A binder for this bacterial DUF1768 family protein has to grip a site made largely of loops. Prolines, aromatic rings and aliphatic side chains offer greasy surface to bury, while nearby lysines, serines and backbone groups need polar partners or water. Every structure and outcome here is computed, and none has been measured.

Target sequence: MIAFTKVGLPHGWLGNMAPFPLAHDGEKYLTSEALFQCLRYEGFPEVQKQIRDCPSPMGAKMQAKKYKHLIASTVEMMGEEDIRRMLLCLRLKLVTYKSLQAALIATGEKVIIEDVGARASKSGKFWGAKWDDSQGWVGENVLGSLWMQIREELAKQN

Starting binder, a three-helix minibinder of 66 residues: NEKDDKTFERLKKILEGVYKIVKELADEPENTDIEVPPGLMRIIGAAQAEAEGLSKENRDYIETLI

Here is the predicted structure of the unmutated complex.
Amino acid sequence: MIAFTKVGLPHGWLGNMAPFPLAHDGEKYLTSEALFQCLRYEGFPEVQKQIRDCPSPMGAKMQAKKYKHLIASTVEMMGEEDIRRMLLCLRLKLVTYKSLQAALIATGEKVIIEDVGARASKSGKFWGAKWDDSQGWVGENVLGSLWMQIREELAKQN
Amino acid sequence: NEKDDKTFERLKKILEGVYKIVKELADEPENTDIEVPPGLMRIIGAAQAEAEGLSKENRDYIETLI
Repeated sequence: MIAFTKVGLPHGWLGNMAPFPLAHDGEKYLTSEALFQCLRYEGFPEVQKQIRDCPSPMGAKMQAKKYKHLIASTVEMMGEEDIRRMLLCLRLKLVTYKSLQAALIATGEKVIIEDVGARASKSGKFWGAKWDDSQGWVGENVLGSLWMQIREELAKQN
Repeated sequence: NEKDDKTFERLKKILEGVYKIVKELADEPENTDIEVPPGLMRIIGAAQAEAEGLSKENRDYIETLI
């Protein structure tokens, strides 16, 4: 089992805060977090620019949260389209950085979990999971599941 | 306190420098060698670990820079 948390810890590159810049549709993003947030703001190019211009991935996330009211009626956060946005980001990350493809394959058949720790919000329990001493891992672990899905796809292309 | 503030300012500069380097690598128009130096993640990790010893206010601000 691989439980990833912070950027500087083992397997930290699985996280969206990791410093792997991406290019998409002629724009550049400091991290997959910045790209993911911008994908929620289609139709709001000035908000997207503010998110891209943030000097850190946490800054990008906070900037996107500031404008959440603009997309509340048109974007279902943690819905099917949100999952497709995340999947796009993860696939782009592996296409961009071939060493990360090798690192993902090297995880073998291990379960991959985003460990959200004591700060388990609703979104944290959707994208990741929290360890509970009585119940084990509690959460949807969608981010970990998407990584395992992509890993399986890469293995079939072997 | 003065020691806390000195550490805070140093970590802030380090993290800002890391992401400036990452942005410059991404912005090079002729460089298609998309490889992030592994040391950048280690530097972020070391800064996060050192920030654990800061006051809550300074630690929370450092966390906004990653």

Each round mutates the running best, initially this starting design, and is ranked against it by predicted binding. Mutations always refer to the binder.

## Round 1: Glu35Lys + Ala49Glu

Both positions lie in helix 2, where Glu35 grazes target Ser99 and Ala49 has no stable partner. The variant ranks lower. Neither new side chain holds a contact, and binder Met41 loses target Trp13. The effect may be indirect, but the contacts do not reveal how.

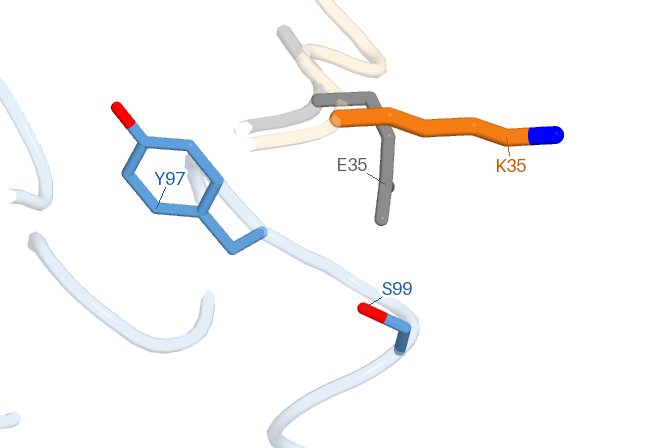
Glu35Lys near target Tyr97 and Ser99, with the old side chain gray, the new one orange and target residues blue. Only one of the repeated predictions is pictured each time, with dashes for its possible hydrogen bonds; the text follows the consensus of the predictions, so the two can differ.

## Round 2: Lys23Arg + Asp27Tyr

In helix 1, Lys23 brushes target Leu30 and Asp27 brushes target Lys28. The ranking hardly moves. Arg23 packs against target Leu30 and hydrogen-bonds to the target backbone at Arg52 and Cys54, while Tyr27 meets target Ala23. Exposed hydrogen bonds may only repay the cost of displacing water.

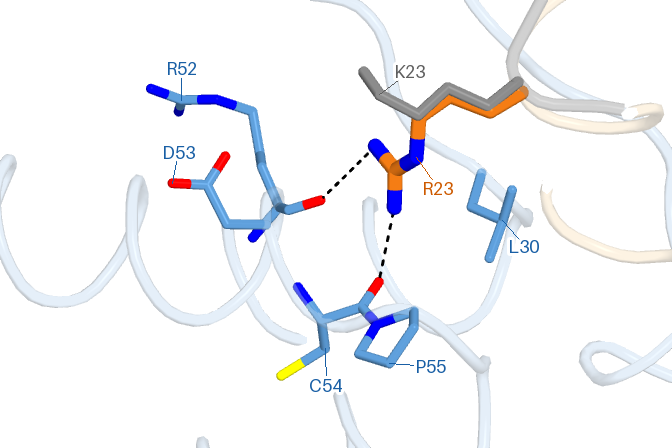
Lys23Arg beside target Leu30 and Arg52 through Pro55.

## Round 3: Tyr19Arg + Ile66Gln

Tyr19, in helix 1, rests on target Leu30 and Pro57, and the terminal Ile66 pairs its backbone with that of target Met58. The result is a near tie. Arg19 lies against target Pro55 and Ser56 instead, and the Gln66 backbone bonds to target Ser56. These look like even trades, so the starting design stays.

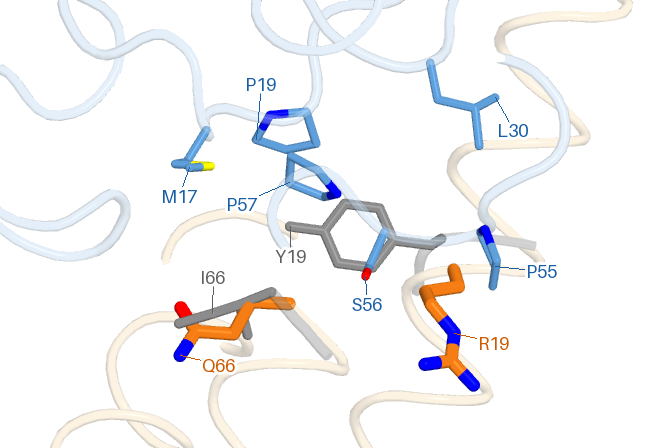
Tyr19Arg + Ile66Gln, with target Pro19, Leu30 and Pro55 through Pro57.

## Round 4: Asp27Pro + Pro38Phe

Asp27 only skims target Lys28, and Pro38 in helix 2 has no lasting contact. This pair ranks higher and becomes the running best. The binder shifts, with Pro27 against target Pro21, Leu22 and Lys28, and Phe38 against target Trp13, Phe20 and Leu100. Burying a ring among hydrophobic residues is a plausible gain, though either mutation could be responsible.

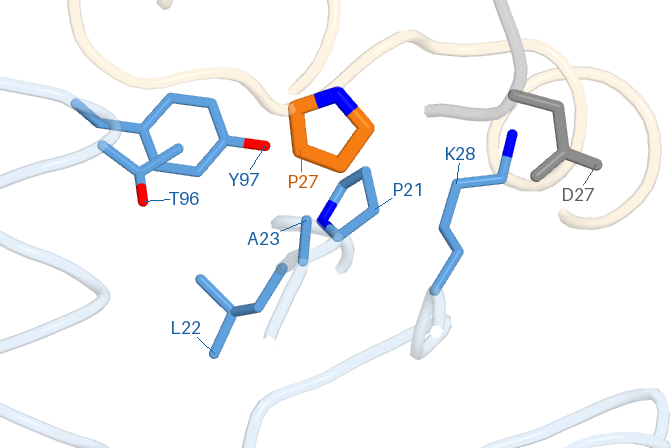
Asp27Pro near target Pro21, Leu22 and Lys28, with the old binder laid onto the new pose.

## Round 5: Lys23Ala + Pro37Ile

Lys23 now lies on target Leu30 and makes a backbone hydrogen bond with target Lys28. Pro37, in helix 2, touches target Phe20. The ranking rises, and both mutations are carried forward. Ala23 makes little contact, but Ile37 spans target Pro19, Phe20 and Tyr97. Its branched hydrocarbon probably covers these rings better, although the pairing leaves the credit uncertain.

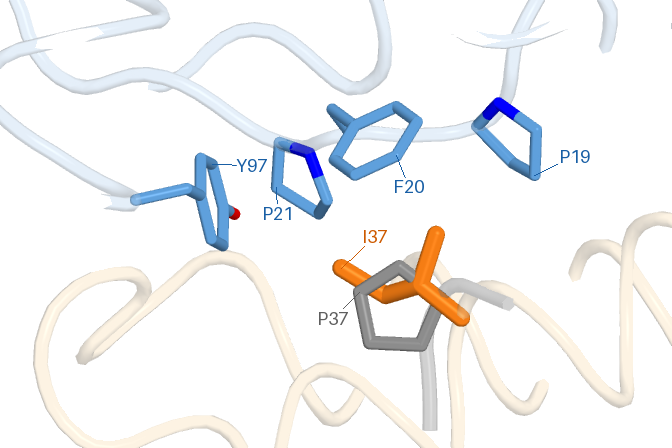
Pro37Ile among target Pro19, Phe20, Pro21 and Tyr97.

## Round 6: Gly45Ala + Gln48Asn

Along helix 2, Gly45 lightly touches target Gly8, and Gln48 leans on target Lys6. The variant ranks far lower, and its placement on the target is too uncertain to read contacts from. An added methyl may crowd the close glycine-to-glycine approach, or the shorter asparagine may fall short of the lysine.

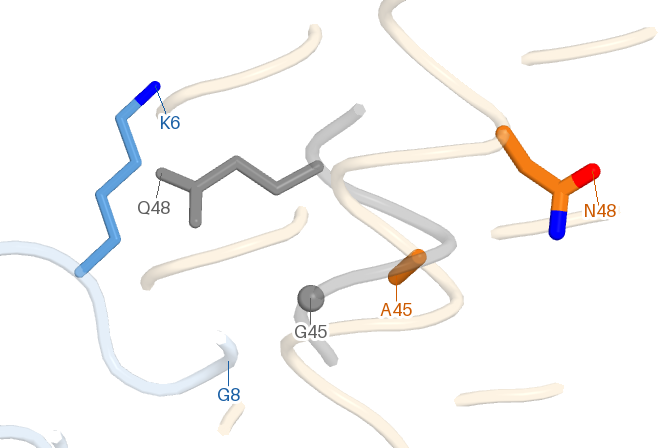
Gly45Ala + Gln48Asn near target Lys6 and Gly8, with the variant laid onto the earlier pose.

## Round 7: Val22Leu + Met41Asn

Val22 in helix 1 contacts target Pro19, Pro21 and Leu30. Met41 in helix 2 nestles among target Val7, Gly12, Trp13, Pro19 and Phe20. The ranking drops steeply. Leu22 loses target Leu30, and Asn41 hydrogen-bonds to the backbone of target Val7 but gives up target Gly12, Trp13 and Phe20. A short amide is likely a poor filler for this greasy hollow, though Leu22 may share the blame.

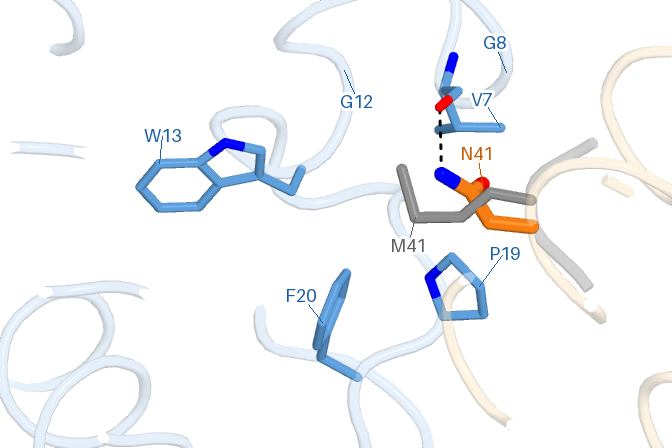
Met41Asn among target Val7, Gly12, Trp13, Pro19 and Phe20.

## Round 8: Glu52Lys + Leu65Phe

Glu52 in helix 2 forms a salt bridge with target Lys6, and Leu65 in helix 3 grazes target Ser56. Together the mutations rank lower. Lys52 has no stable partner, and binder Glu63 takes over the bridge. Phe65 presses on target Ser56, which loses its hydrogen bond to the binder's Thr64 backbone, so the ring may be unsettling helix 3.

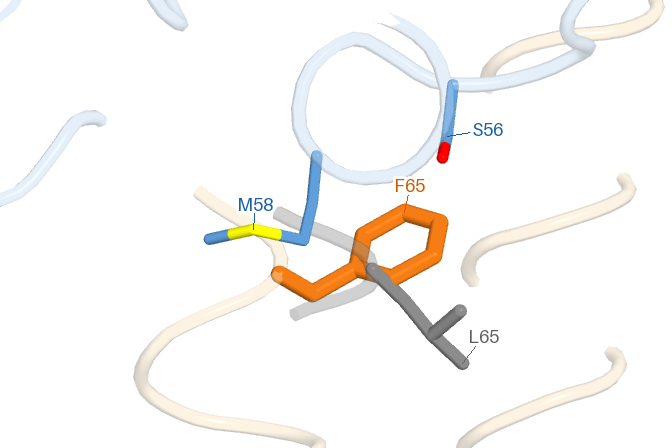
Leu65Phe near target Ser56 and Met58, with the old binder laid onto the new pose.

## Round 9: Tyr19Trp + Pro27Asp

Tyr19 now lies along target Pro55, Ser56 and Pro57, and Pro27 touches target Lys28. This variant ranks higher and takes over as the running best. Trp19 keeps those contacts and adds target Pro19, Leu30 and Thr31, while the restored Asp27 forms a salt bridge with target Lys28. The broad indole seems suited to spanning this surface, and the charge pair may also help.

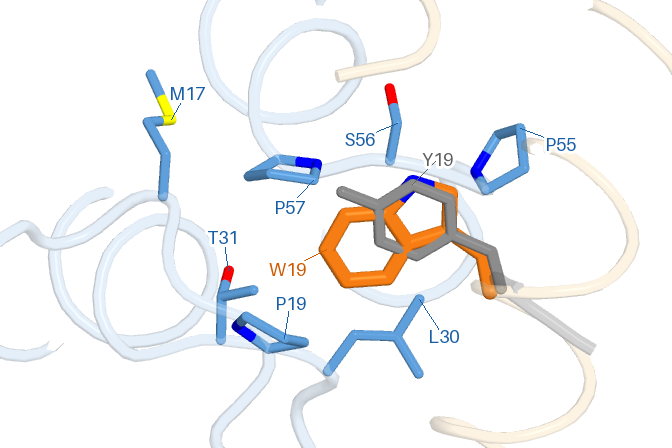
Tyr19Trp among target Pro19, Leu30, Thr31 and Pro55 through Pro57.

## Round 10: Ile34Gln + Thr64Phe

Ile34 in helix 2 packs against target Phe20 and Leu100. Thr64 in helix 3 touches target Met62 and bonds through its backbone to target Ser56. The pair falls below the running best. Phe64 keeps both interactions and adds target Gly59, whereas Gln34 turns to target Tyr97 and hydrogen-bonds with target Ser99. That bond may not make up for the lost hydrophobic fit.

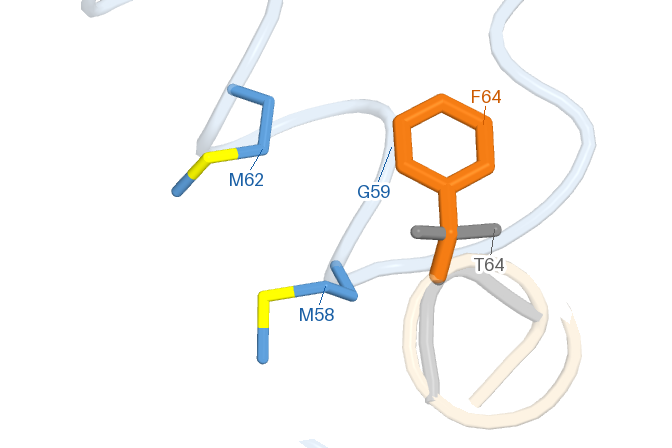
Thr64Phe beside target Met58, Gly59 and Met62.

## Round 11: Glu63Tyr + Ile66Leu

Glu63 in helix 3 brushes target Met58, whose backbone pairs with binder Ile66. The ranking is essentially unchanged. Tyr63 remains peripheral, and Leu66 keeps the hydrogen bond, which needs no particular side chain. Binder Glu52 loses its salt bridge without evident cost.

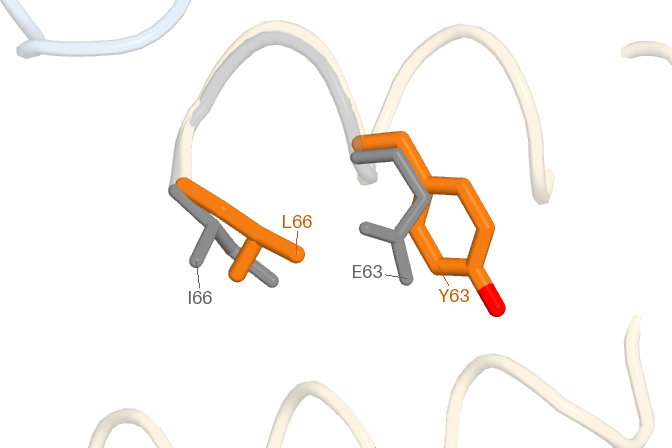
Glu63Tyr + Ile66Leu, with no target residue close enough to draw.

## Round 12: Leu25Gln + Ile34Phe

Leu25 in helix 1 skims target Pro21, and Ile34 sits on target Phe20 and Leu100. A lower ranking follows. Gln25 stays marginal. Phe34 meets target Tyr97, Ser99 and Leu100 but, like glutamine before it, leaves target Phe20. Shape may therefore matter here as well as hydrophobicity, though neither substitution is tested alone.

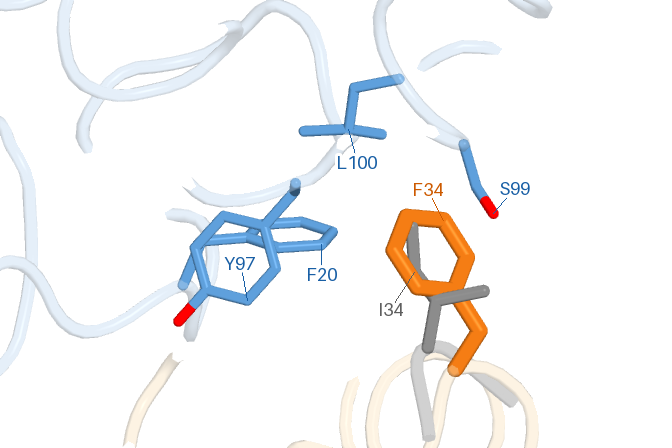
Ile34Phe among target Phe20, Tyr97, Ser99 and Leu100.

## Round 13: Ala26Ser + Glu52Asp

Ala26 in helix 1 touches target Pro21 and Lys28, and Glu52 bridges to target Lys6. The variant ranks about level. Ser26 keeps only the proline contact, and the shorter Asp52 hardly reaches the lysine, again suggesting that this bridge adds little.

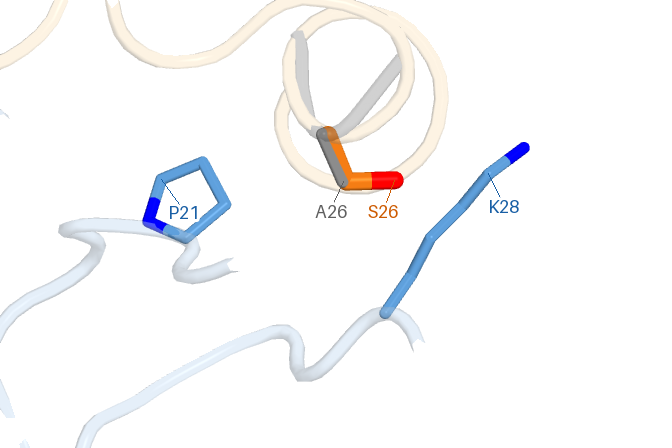
Ala26Ser beside target Pro21 and Lys28.

## Round 14: Glu52Lys + Glu63Arg

Two acids turn basic: Glu52, the partner of target Lys6, and Glu63, at the fringe of target Met58. No clear change in rank results. Arg63 remains peripheral, and Lys52 sits near the like-charged target Lys6, where water perhaps screens the repulsion. This points to Leu65Phe as the likelier problem in round 8.

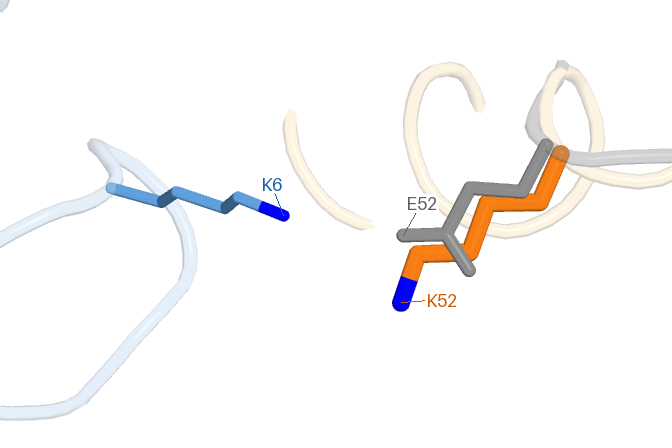
Glu52Lys beside target Lys6.

## Round 15: Ile37Lys + Thr64Val

Ile37 covers target Pro19, Phe20 and Tyr97, while Thr64 engages target Ser56 and Met62. The design ranks lower. Val64 preserves both interactions, but Lys37 trades target Pro19 for Pro21, and binder Trp19 loses target Leu30. Placing a charge among nonpolar rings is a plausible cost, though losing the threonine hydroxyl could contribute.

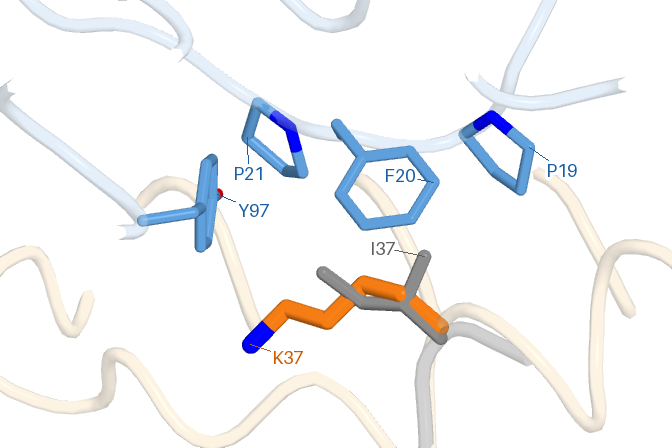
Ile37Lys among target Pro19, Phe20, Pro21 and Tyr97.

## Round 16: Val22Gln + Gln48Lys

Val22 fits against target Pro19, Pro21 and Leu30, and Gln48 against target Lys6. The ranking goes down. Gln22 hydrogen-bonds to the backbone of target Leu30 but leaves target Pro21, and neighboring Trp19 loses target Pro19, Leu30 and Thr31. The longer side chain may displace the indole. Lys48 also brings a positive charge near target Lys6.

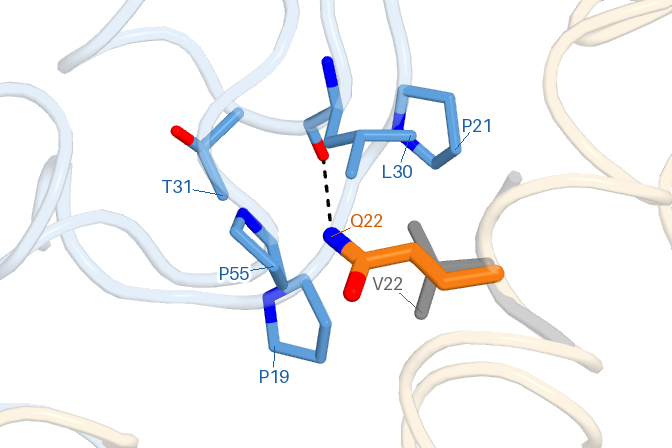
Val22Gln among target Pro19, Pro21, Leu30, Thr31 and Pro55.

## What this target wants

The overall best is the round 9 design, which ranks far higher than the start and has a confidently predicted interface. Its net changes are Tyr19Trp + Lys23Ala + Pro37Ile + Pro38Phe.

Final binder: NEKDDKTFERLKKILEGVWKIVAELADEPENTDIEVIFGLMRIIGAAQAEAEGLSKENRDYIETLI

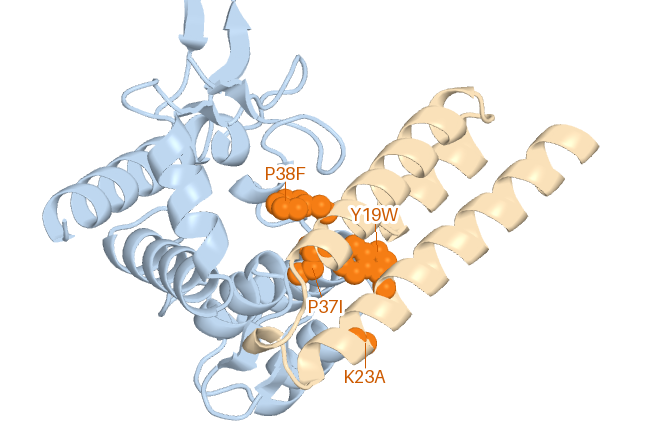
The final complex, with the target pale blue, the binder pale orange and side chains that differ from the start as orange spheres.

With the caution that mutations were tried only in pairs, the predictions favor hydrophobic coverage around target Pro19 and Phe20. Binder helix 1 supplies a broad aromatic at 19, reaching from target Leu30 to Pro57, and a compact valine at 22. Helix 2 supplies branched aliphatics at 34, 37 and 44, an aromatic at 38 against target Trp13, and a long nonpolar methionine at 41.

At the edges, the predictions favor keeping binder Gly45 and Gln48 near target Gly8 and Lys6, and the backbone hydrogen bonds from binder positions 64 and 66 to target Ser56 and Met58. An acid at binder position 27 complements target Lys28, while positions 52 and 63 appear permissive. The changes to avoid are polar replacements in the hydrophobic center, even those that add a hydrogen bond, and probably extra bulk at binder positions 22, 34, 45 and 65.